# Fitting a helical minibinder to a PadR regulator

How does a small protein hold a surface where greasy side chains alternate with exposed, polar backbone? It has to cover the former without stranding the latter, whose hydrogen bonds to water need replacing once buried. Our target poses this problem: it is an Actinomycetes protein containing a PadR transcription regulator N-terminal domain.

Target sequence: MGNPRMTIPTQLVLRAFLEDPTREMYGLEICEAAGLASGTIHPILARFEGVGWLESQFEEIDPSEQGRPRRRYYHLTPDGIEQARLALANAHTKVGRILGVRPGVAGGAL

The starting binder has 78 residues, in two helices joined by a loop: MSEEEYRRLLRMLEEEFRELSAELRAFYSGQIEGARRYGAEGAPYSVAQIKRQYAKQYRALVAYFDELRRALERRRRQ

Predicted structure:
Amino acid sequence: MGNPRMTIPTQLVLRAFLEDPTREMYGLEICEAAGLASGTIHPILARFEGVGWLESQFEEIDPSEQGRPRRRYYHLTPDGIEQARLALANAHTKVGRILGVRPGVAGGAL
Amino acid sequence: MSEEEYRRLLRMLEEEFRELSAELRAFYSGQIEGARRYGAEGAPYSVAQIKRQYAKQYRALVAYFDELRRALERRRRQ
């Protein structure tokens, strides 16, 4: 499996994580941060785990004590931070690459 | 930069802008359609939130292409 293709929903998930690379998020939080429905994000999350850009773990709670299932939390790996930044920088334009102008990841409304 | 190369790069730039704008619009149109069909049941957001996200992404796209146009003009003047 090669590097993930940079479709619009894929880019939105990566930007959501790169806003704070130290943050762990579970599914609902990722949906809210990326502006995407649950059915859209889960294949993207699985693909990112498959290539080692994300890791996940279940929260350490007792479901019977909390009255709910354990949540699965995702975070960018160190490699994922670097690869996501490179992938987003390369996703936009041929002209941008020719001119040496990259889109802003952290500085723009994106 | 020659005038011919400048014109070629400008045409390429405007073509890419049109393509990316159309892709962005098509994606968010589909998101709006889905939100109207299913309401909030399958999503944590409303049509209004989707429109705000689209506007944000479109503004970023426009800003980036304005930066590209300025960079191209700088090269033209050299």

All structures and changes in binding here are computed, not measured. Each trial makes swaps in the baseline, the best design so far. Target residues are labelled as such; all others are the binder's.

## Trial 1: p.Leu68Trp

Q: Leu68, in helix 2, rests against target Val101. Would p.Leu68Trp hurt the binder's grip?

A: Yes, predicted binding weakens, and the baseline stays. Trp68 cannot be placed reliably; its large ring may not fit where leucine does.

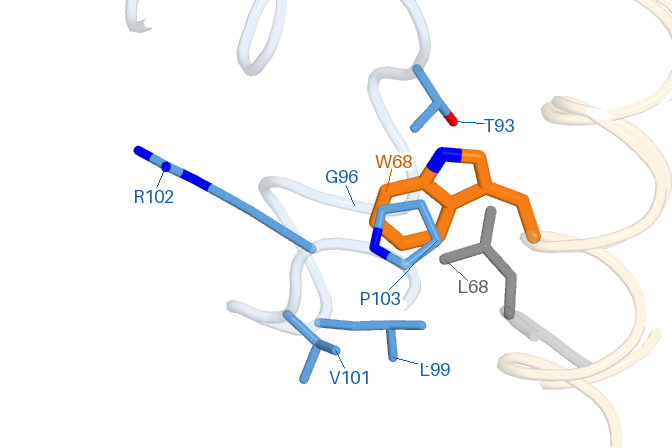
Position 68 in p.Leu68Trp, old side chain gray and new orange, with target residues including Leu99 and Val101 in blue. Throughout, dashed lines are the polar contacts of just the one model drawn; the description keeps to bonds found in a majority of the models.

## Trial 2: p.Leu20Phe, p.Gln57Asn, p.Leu72Ala

Q: Leu20 in helix 1 grazes target His92 and Thr93; in helix 2, Gln57 meets target Leu12, and Leu72 meets target Leu99. How do these swaps affect recognition?

A: Predicted recognition suffers, so we drop them. No dependable structure emerges, though the shortened helix 2 side chains may fall short of their partners.

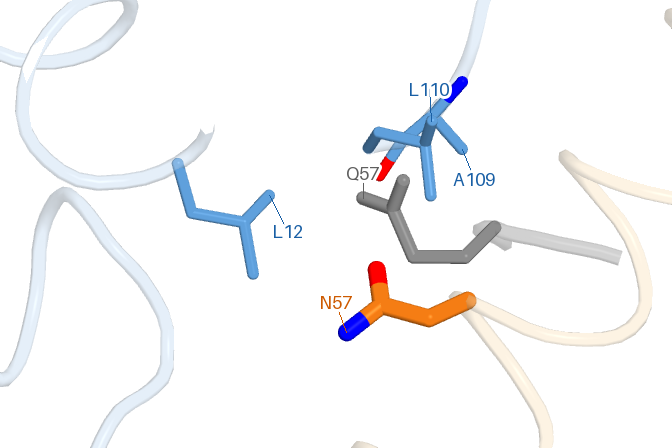
The p.Gln57Asn swap with target Leu12, Ala109 and Leu110.

## Trial 3: p.Leu20Gln, p.Gly34Glu, p.Tyr45Leu

Q: In helix 1, Leu20 skims target His92 and Thr93, and Gly34 has no steady partner. Loop residue Tyr45 covers target Gly35, Leu36 and Ala37. Do these swaps leave binding intact?

A: No, they impair predicted binding and are set aside. The bound arrangement is uncertain, so contacts cannot assign blame.

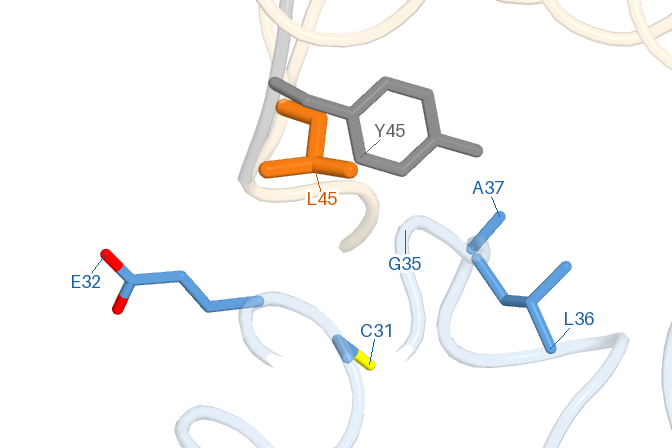
The p.Tyr45Leu swap with target Cys31, Glu32 and Gly35 to Ala37.

## Trial 4: p.Leu9Ala, p.Leu13Val, p.Gln53Val

Q: Helix 1's Leu9 and Leu13 touch target Ile98 and Val95 respectively; helix 2's Gln53 brushes target Leu12 and Ala34. Would these swaps loosen the grip?

A: Yes, predicted binding falls sharply, and the baseline stands. The geometry is unresolved, but trimming both leucines plausibly costs hydrophobic burial.

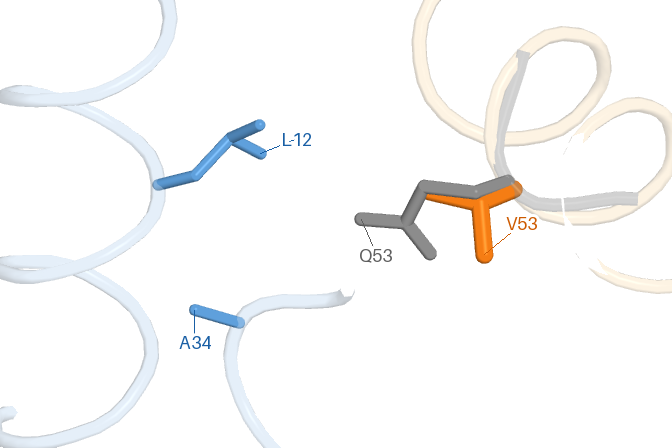
The p.Gln53Val swap, laid onto the earlier design's pose, with target Leu12 and Ala34.

## Trial 5: p.Phe27Leu, p.Ser29Thr

Q: In helix 1, Phe27 nestles among target Ile8, Pro9, Leu12 and Leu36, while Ser29 lacks a steady partner. What do these swaps do to recognition?

A: Predicted recognition looks essentially the same, so the baseline remains. Leu27 retains target Pro9 and Leu36, Thr29 stays unengaged, and Tyr64 loses its packing against target Arg102. The aromatic ring seems dispensable.

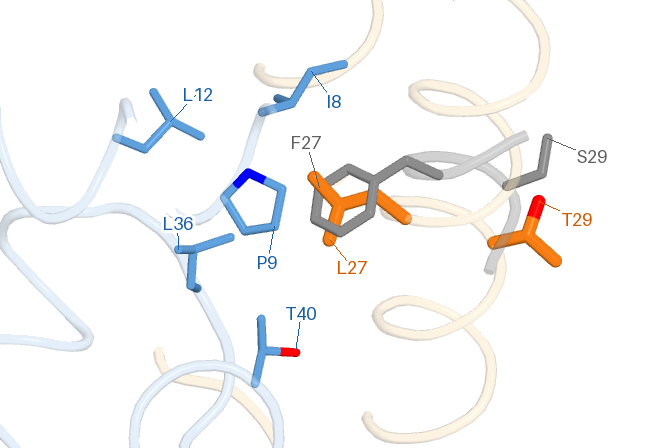
The p.Phe27Leu and p.Ser29Thr swaps with target Ile8, Pro9, Leu12 and Leu36.

## Trial 6: p.Phe27Leu, p.Tyr45Leu, p.Gln53Ala

Q: Phe27 occupies the patch around target Pro9, Tyr45 covers target Gly35 to Ala37, and Gln53 grazes target Leu12 and Ala34. Does shrinking all three leave binding intact?

A: Yes, and predicted binding improves greatly, giving a new baseline. Leu27 touches target Pro9; Leu45 meets target Cys31, Glu32 and Leu36; Ala53 sits against target Gly35. Gln31 reaches target Ala37, while Tyr28 and Tyr64 hydrogen-bond to the target backbone at Gly35 and Arg102 respectively.

Smaller side chains may let the binder settle closer. No swap earns sole credit, and both leucines also appear in earlier combinations that bring no gain.

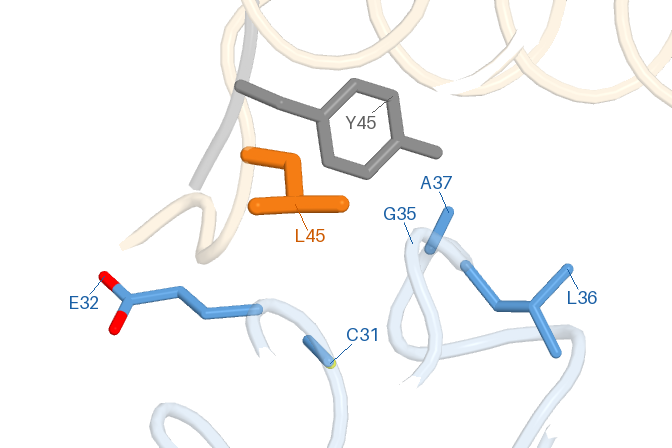
The p.Tyr45Leu swap beside target Cys31, Glu32 and Leu36.

## Trial 7: p.Glu16Val, p.Leu45Phe, p.Ala60Leu

Q: Helix 1's Glu16 hydrogen-bonds to the backbone of target Lys94 and Val95. Leu45 meets target Cys31, Glu32 and Leu36, and helix 2's Ala60 skims the target's tail. Would these swaps hurt the grip?

A: Yes, modelled binding weakens severely, and we discard them. No trustworthy pose results. Valine's side chain cannot hydrogen-bond, a likely cost, though added bulk elsewhere may contribute.

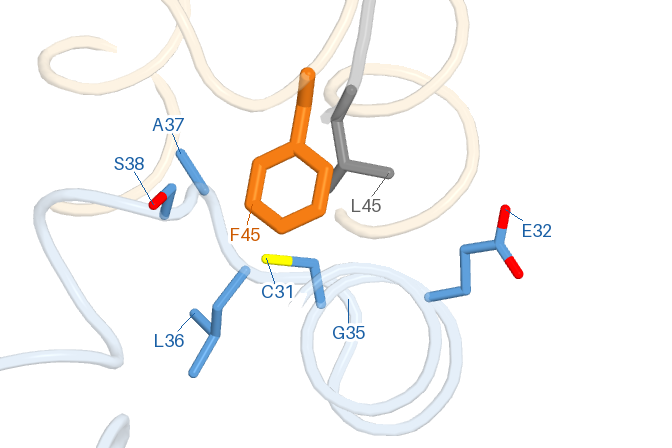
The p.Leu45Phe swap, laid onto the earlier design's pose, with target Cys31, Glu32 and Leu36.

## Trial 8: p.Leu9Phe, p.Leu13Ile, p.Glu19His

Q: Along helix 1, Leu9 touches target Ile98, Leu13 touches target Val95, and Glu19 grazes target Lys94. How does recognition respond to these swaps?

A: It is predicted to suffer, so the baseline holds. Phe9 and Ile13 keep those partners, while His19 has no steady one. Glu16 loses its hydrogen bond to target Val95, and Tyr64 bonds to target Thr93 instead of target Arg102. The altered shapes may nudge the helix out of alignment.

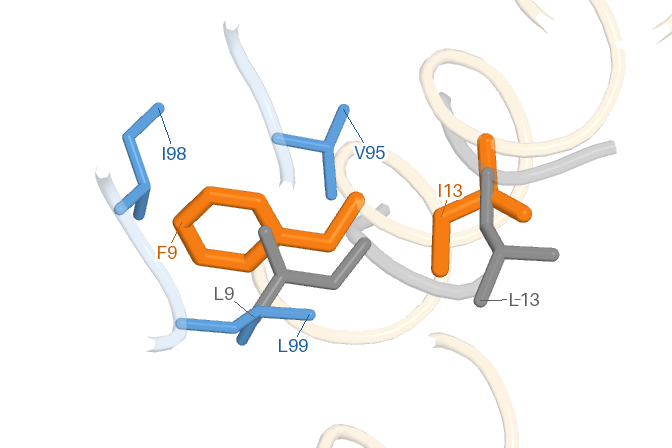
The p.Leu9Phe and p.Leu13Ile swaps with target Val95, Ile98 and Leu99.

## Trial 9: p.Glu16Asp, p.Ala60Tyr, p.Arg75Phe

Q: Glu16 bonds to the backbone of target Lys94 and Val95, and Ala60 skims the target's tail. Helix 2's Arg75 bonds to target Ile98's backbone and leans on target Leu99. Do these swaps leave binding intact?

A: Yes, predicted binding is essentially untouched; the baseline stays. Asp16 keeps only the bond to target Lys94, Phe75 retains target Leu99, and Tyr60 reaches target Arg15, Ala106 and Gly107. Contacts around target Gly35 also shift. New packing may offset lost hydrogen bonds.

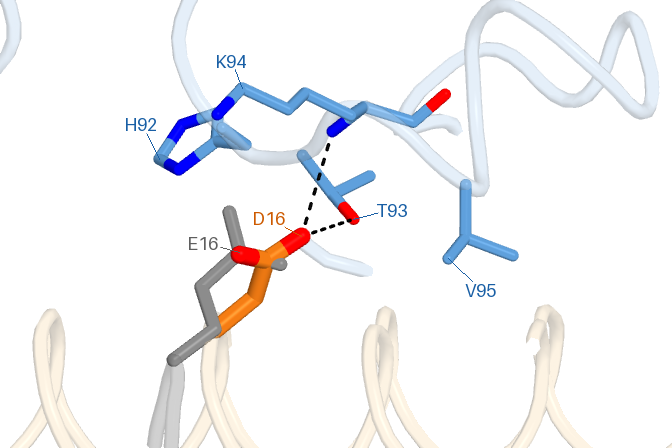
The p.Glu16Asp swap with target His92 to Val95.

## Trial 10: p.Ile50Leu

Q: Ile50, in helix 2, makes no lasting target contact. Would p.Ile50Leu hurt the grip?

A: No, predicted binding improves, and this becomes the baseline. Leu50 brushes target Gly35, Leu36 and Ala37, and Ala60 now meets target Leu110. Such light contacts explain little; leucine's greater preference for helices may help.

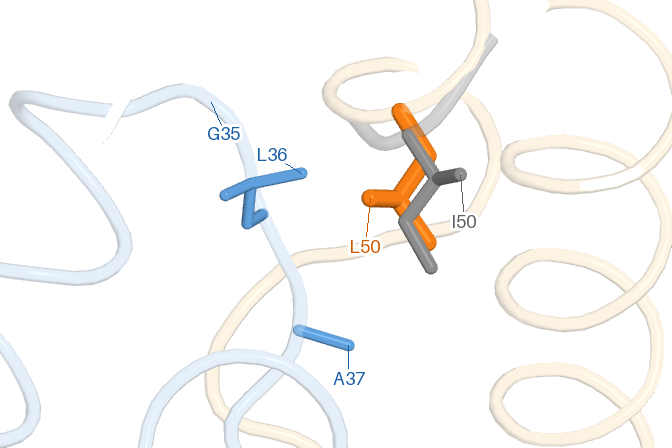
The p.Ile50Leu swap with target Gly35, Leu36 and Ala37.

## Trial 11: p.Pro44Trp, p.Ala60Ser

Q: Loop residue Pro44 touches target Cys31 and Ser38, while Ala60 meets target Leu110. What do these swaps mean for recognition?

A: Predicted recognition improves, and both join the baseline. Trp44 spreads across target Gly27, Leu28, Cys31, Ser38 and His42, whereas Ser60 only grazes target Gly107 and Gly108. The backbones of Gly42 and Ala43 gain hydrogen bonds to target Ser38. The broad ring probably buries more surface, and losing proline may let the loop adjust.

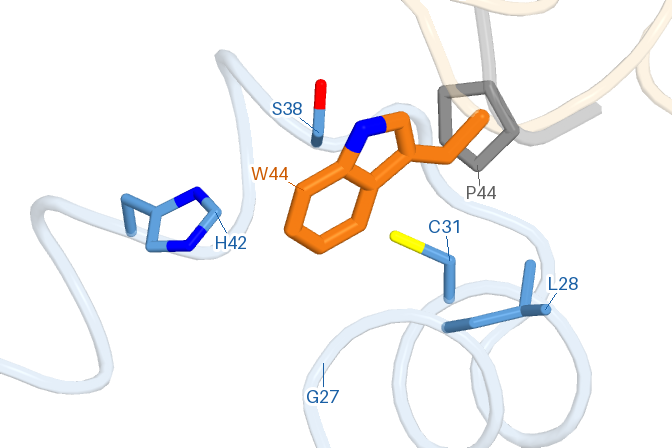
The p.Pro44Trp swap with target Gly27, Leu28, Cys31, Ser38 and His42.

## Trial 12: p.Glu67Val

Q: Glu67, in helix 2, lies against target Val101. Does p.Glu67Val leave binding intact?

A: Yes, computed binding hardly moves, so we keep the baseline. Val67 scarcely reaches target Val101, while Tyr64 picks up target Ala106. The charge appears unnecessary here.

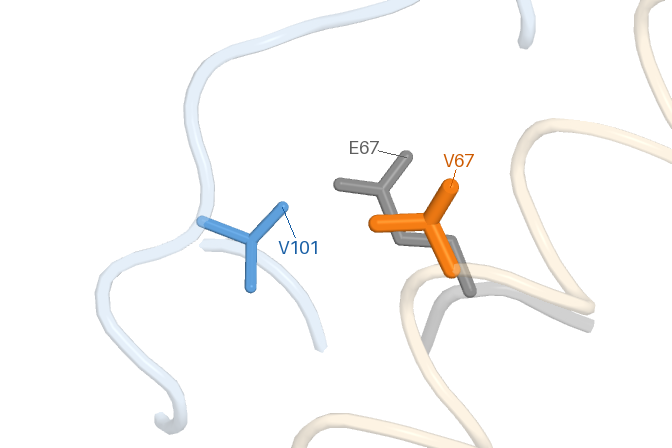
The p.Glu67Val swap with target Val101.

## Trial 13: p.Ser60Ala

Q: Ser60 grazes target Gly107 and Gly108. Would restoring alanine weaken the grip?

A: No, binding is predicted to hold steady, and Ser60 stays. Alanine makes the same faint contacts. This reversal isolates p.Pro44Trp as the likely source of trial 11's gain.

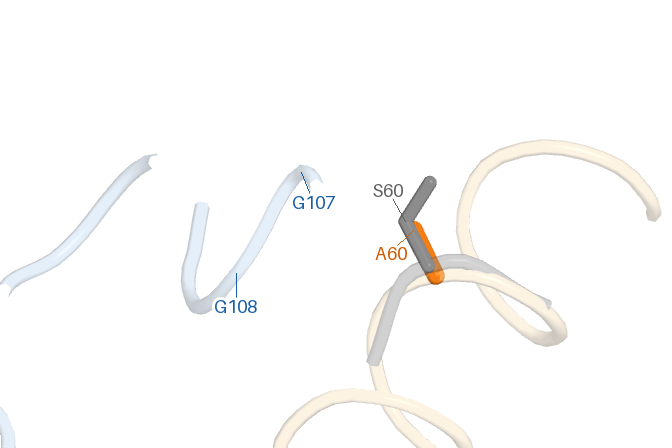
The p.Ser60Ala swap with target Gly107 and Gly108.

## Trial 14: p.Gln31Thr

Q: Helix 1's Gln31 lies against target Leu36 and Ala37, hydrogen-bonding to the latter's backbone and to target Thr40. How does p.Gln31Thr affect recognition?

A: Predicted recognition suffers badly, and Gln31 stays. Thr31 touches only target Ala37, without those bonds, and Ala43 loses a hydrogen bond to target Ser38. Threonine is polar but probably too short.

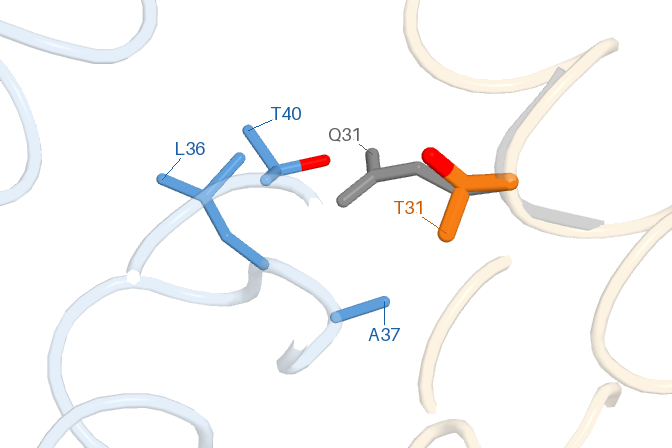
The p.Gln31Thr swap with target Leu36, Ala37 and Thr40.

## Trial 15: p.Gln31Met, p.Ala53Leu, p.Arg75Gly

Q: Gln31 bonds to target Ala37 and Thr40, Ala53 sits against target Gly35, and Arg75 holds target Ile98 and Leu99. Does binding survive these swaps intact?

A: No, predicted binding is heavily impaired, and the baseline stands. Met31 keeps the packing without the hydrogen bonds, Leu53 still meets target Gly35, and Gly75 disengages. Leu45 loses target Cys31, and Gln57 loses target Leu12. The missing amide would fit trial 14, but crowding at 53 or helix-weakening glycine could also matter.

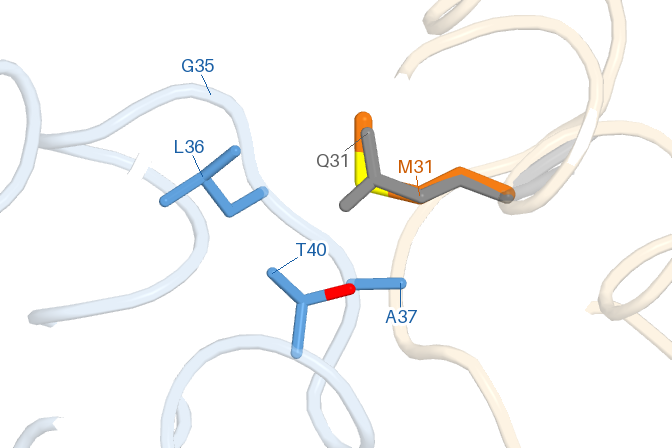
The p.Gln31Met swap with target Gly35 to Ala37 and Thr40.

## Trial 16: p.Met12Gln

Q: Met12, in helix 1, lightly brushes target Val95 and Ile98. Would p.Met12Gln hurt the grip?

A: No, modelled binding holds steady, and Met12 remains. Gln12 rests on target Val95, suggesting an edge position that tolerates polarity.

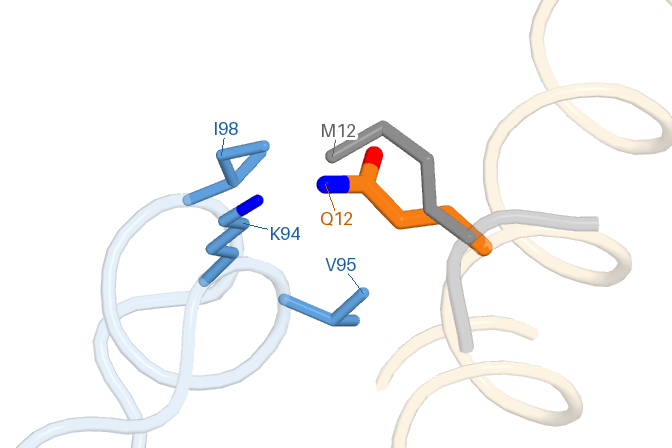
The p.Met12Gln swap with target Lys94, Val95 and Ile98.

## What this target wants

The best design comes from trial 11 and is predicted to bind far better than the start. It carries p.Phe27Leu, p.Pro44Trp, p.Tyr45Leu, p.Ile50Leu, p.Gln53Ala and p.Ala60Ser.

Final sequence: MSEEEYRRLLRMLEEEFRELSAELRALYSGQIEGARRYGAEGAWLSVAQLKRAYAKQYRSLVAYFDELRRALERRRRQ

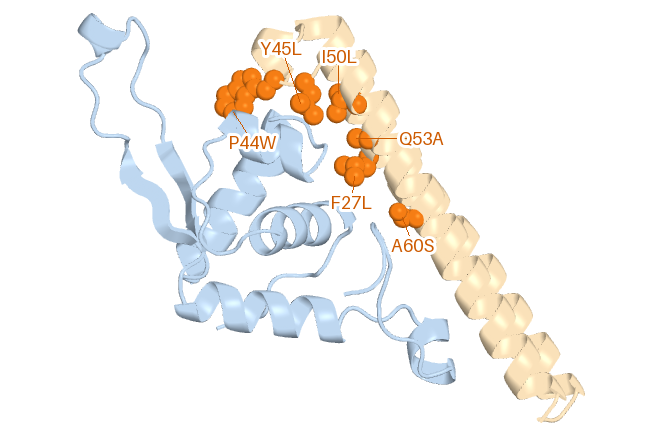
The final complex, target pale blue and binder pale orange, with side chains that differ from the start as orange spheres.

Around target residues 27 to 42, the predictions favor glutamine at binder position 31 for its hydrogen bonds, a broad aromatic at 44 and leucine at 50. They favor Leu27, Leu45 and small Ala53 as a set, with Tyr28 bonding to the target backbone.

Along target residues 93 to 104, they favor keeping the binder's leucines at 9, 13, 68 and 72 against hydrophobic partners, while Glu16, Tyr64 and Arg75 bond to exposed backbone. That evidence comes mostly from contacts and combined swaps, and one combination tolerates Asp16 and Phe75.

Binder positions 12, 60 and 67 allow some variation. The predictions argue against tryptophan at 68, probably against trimming Leu9 and Leu13, and most clearly against giving up the long, hydrogen-bonding side chain of Gln31.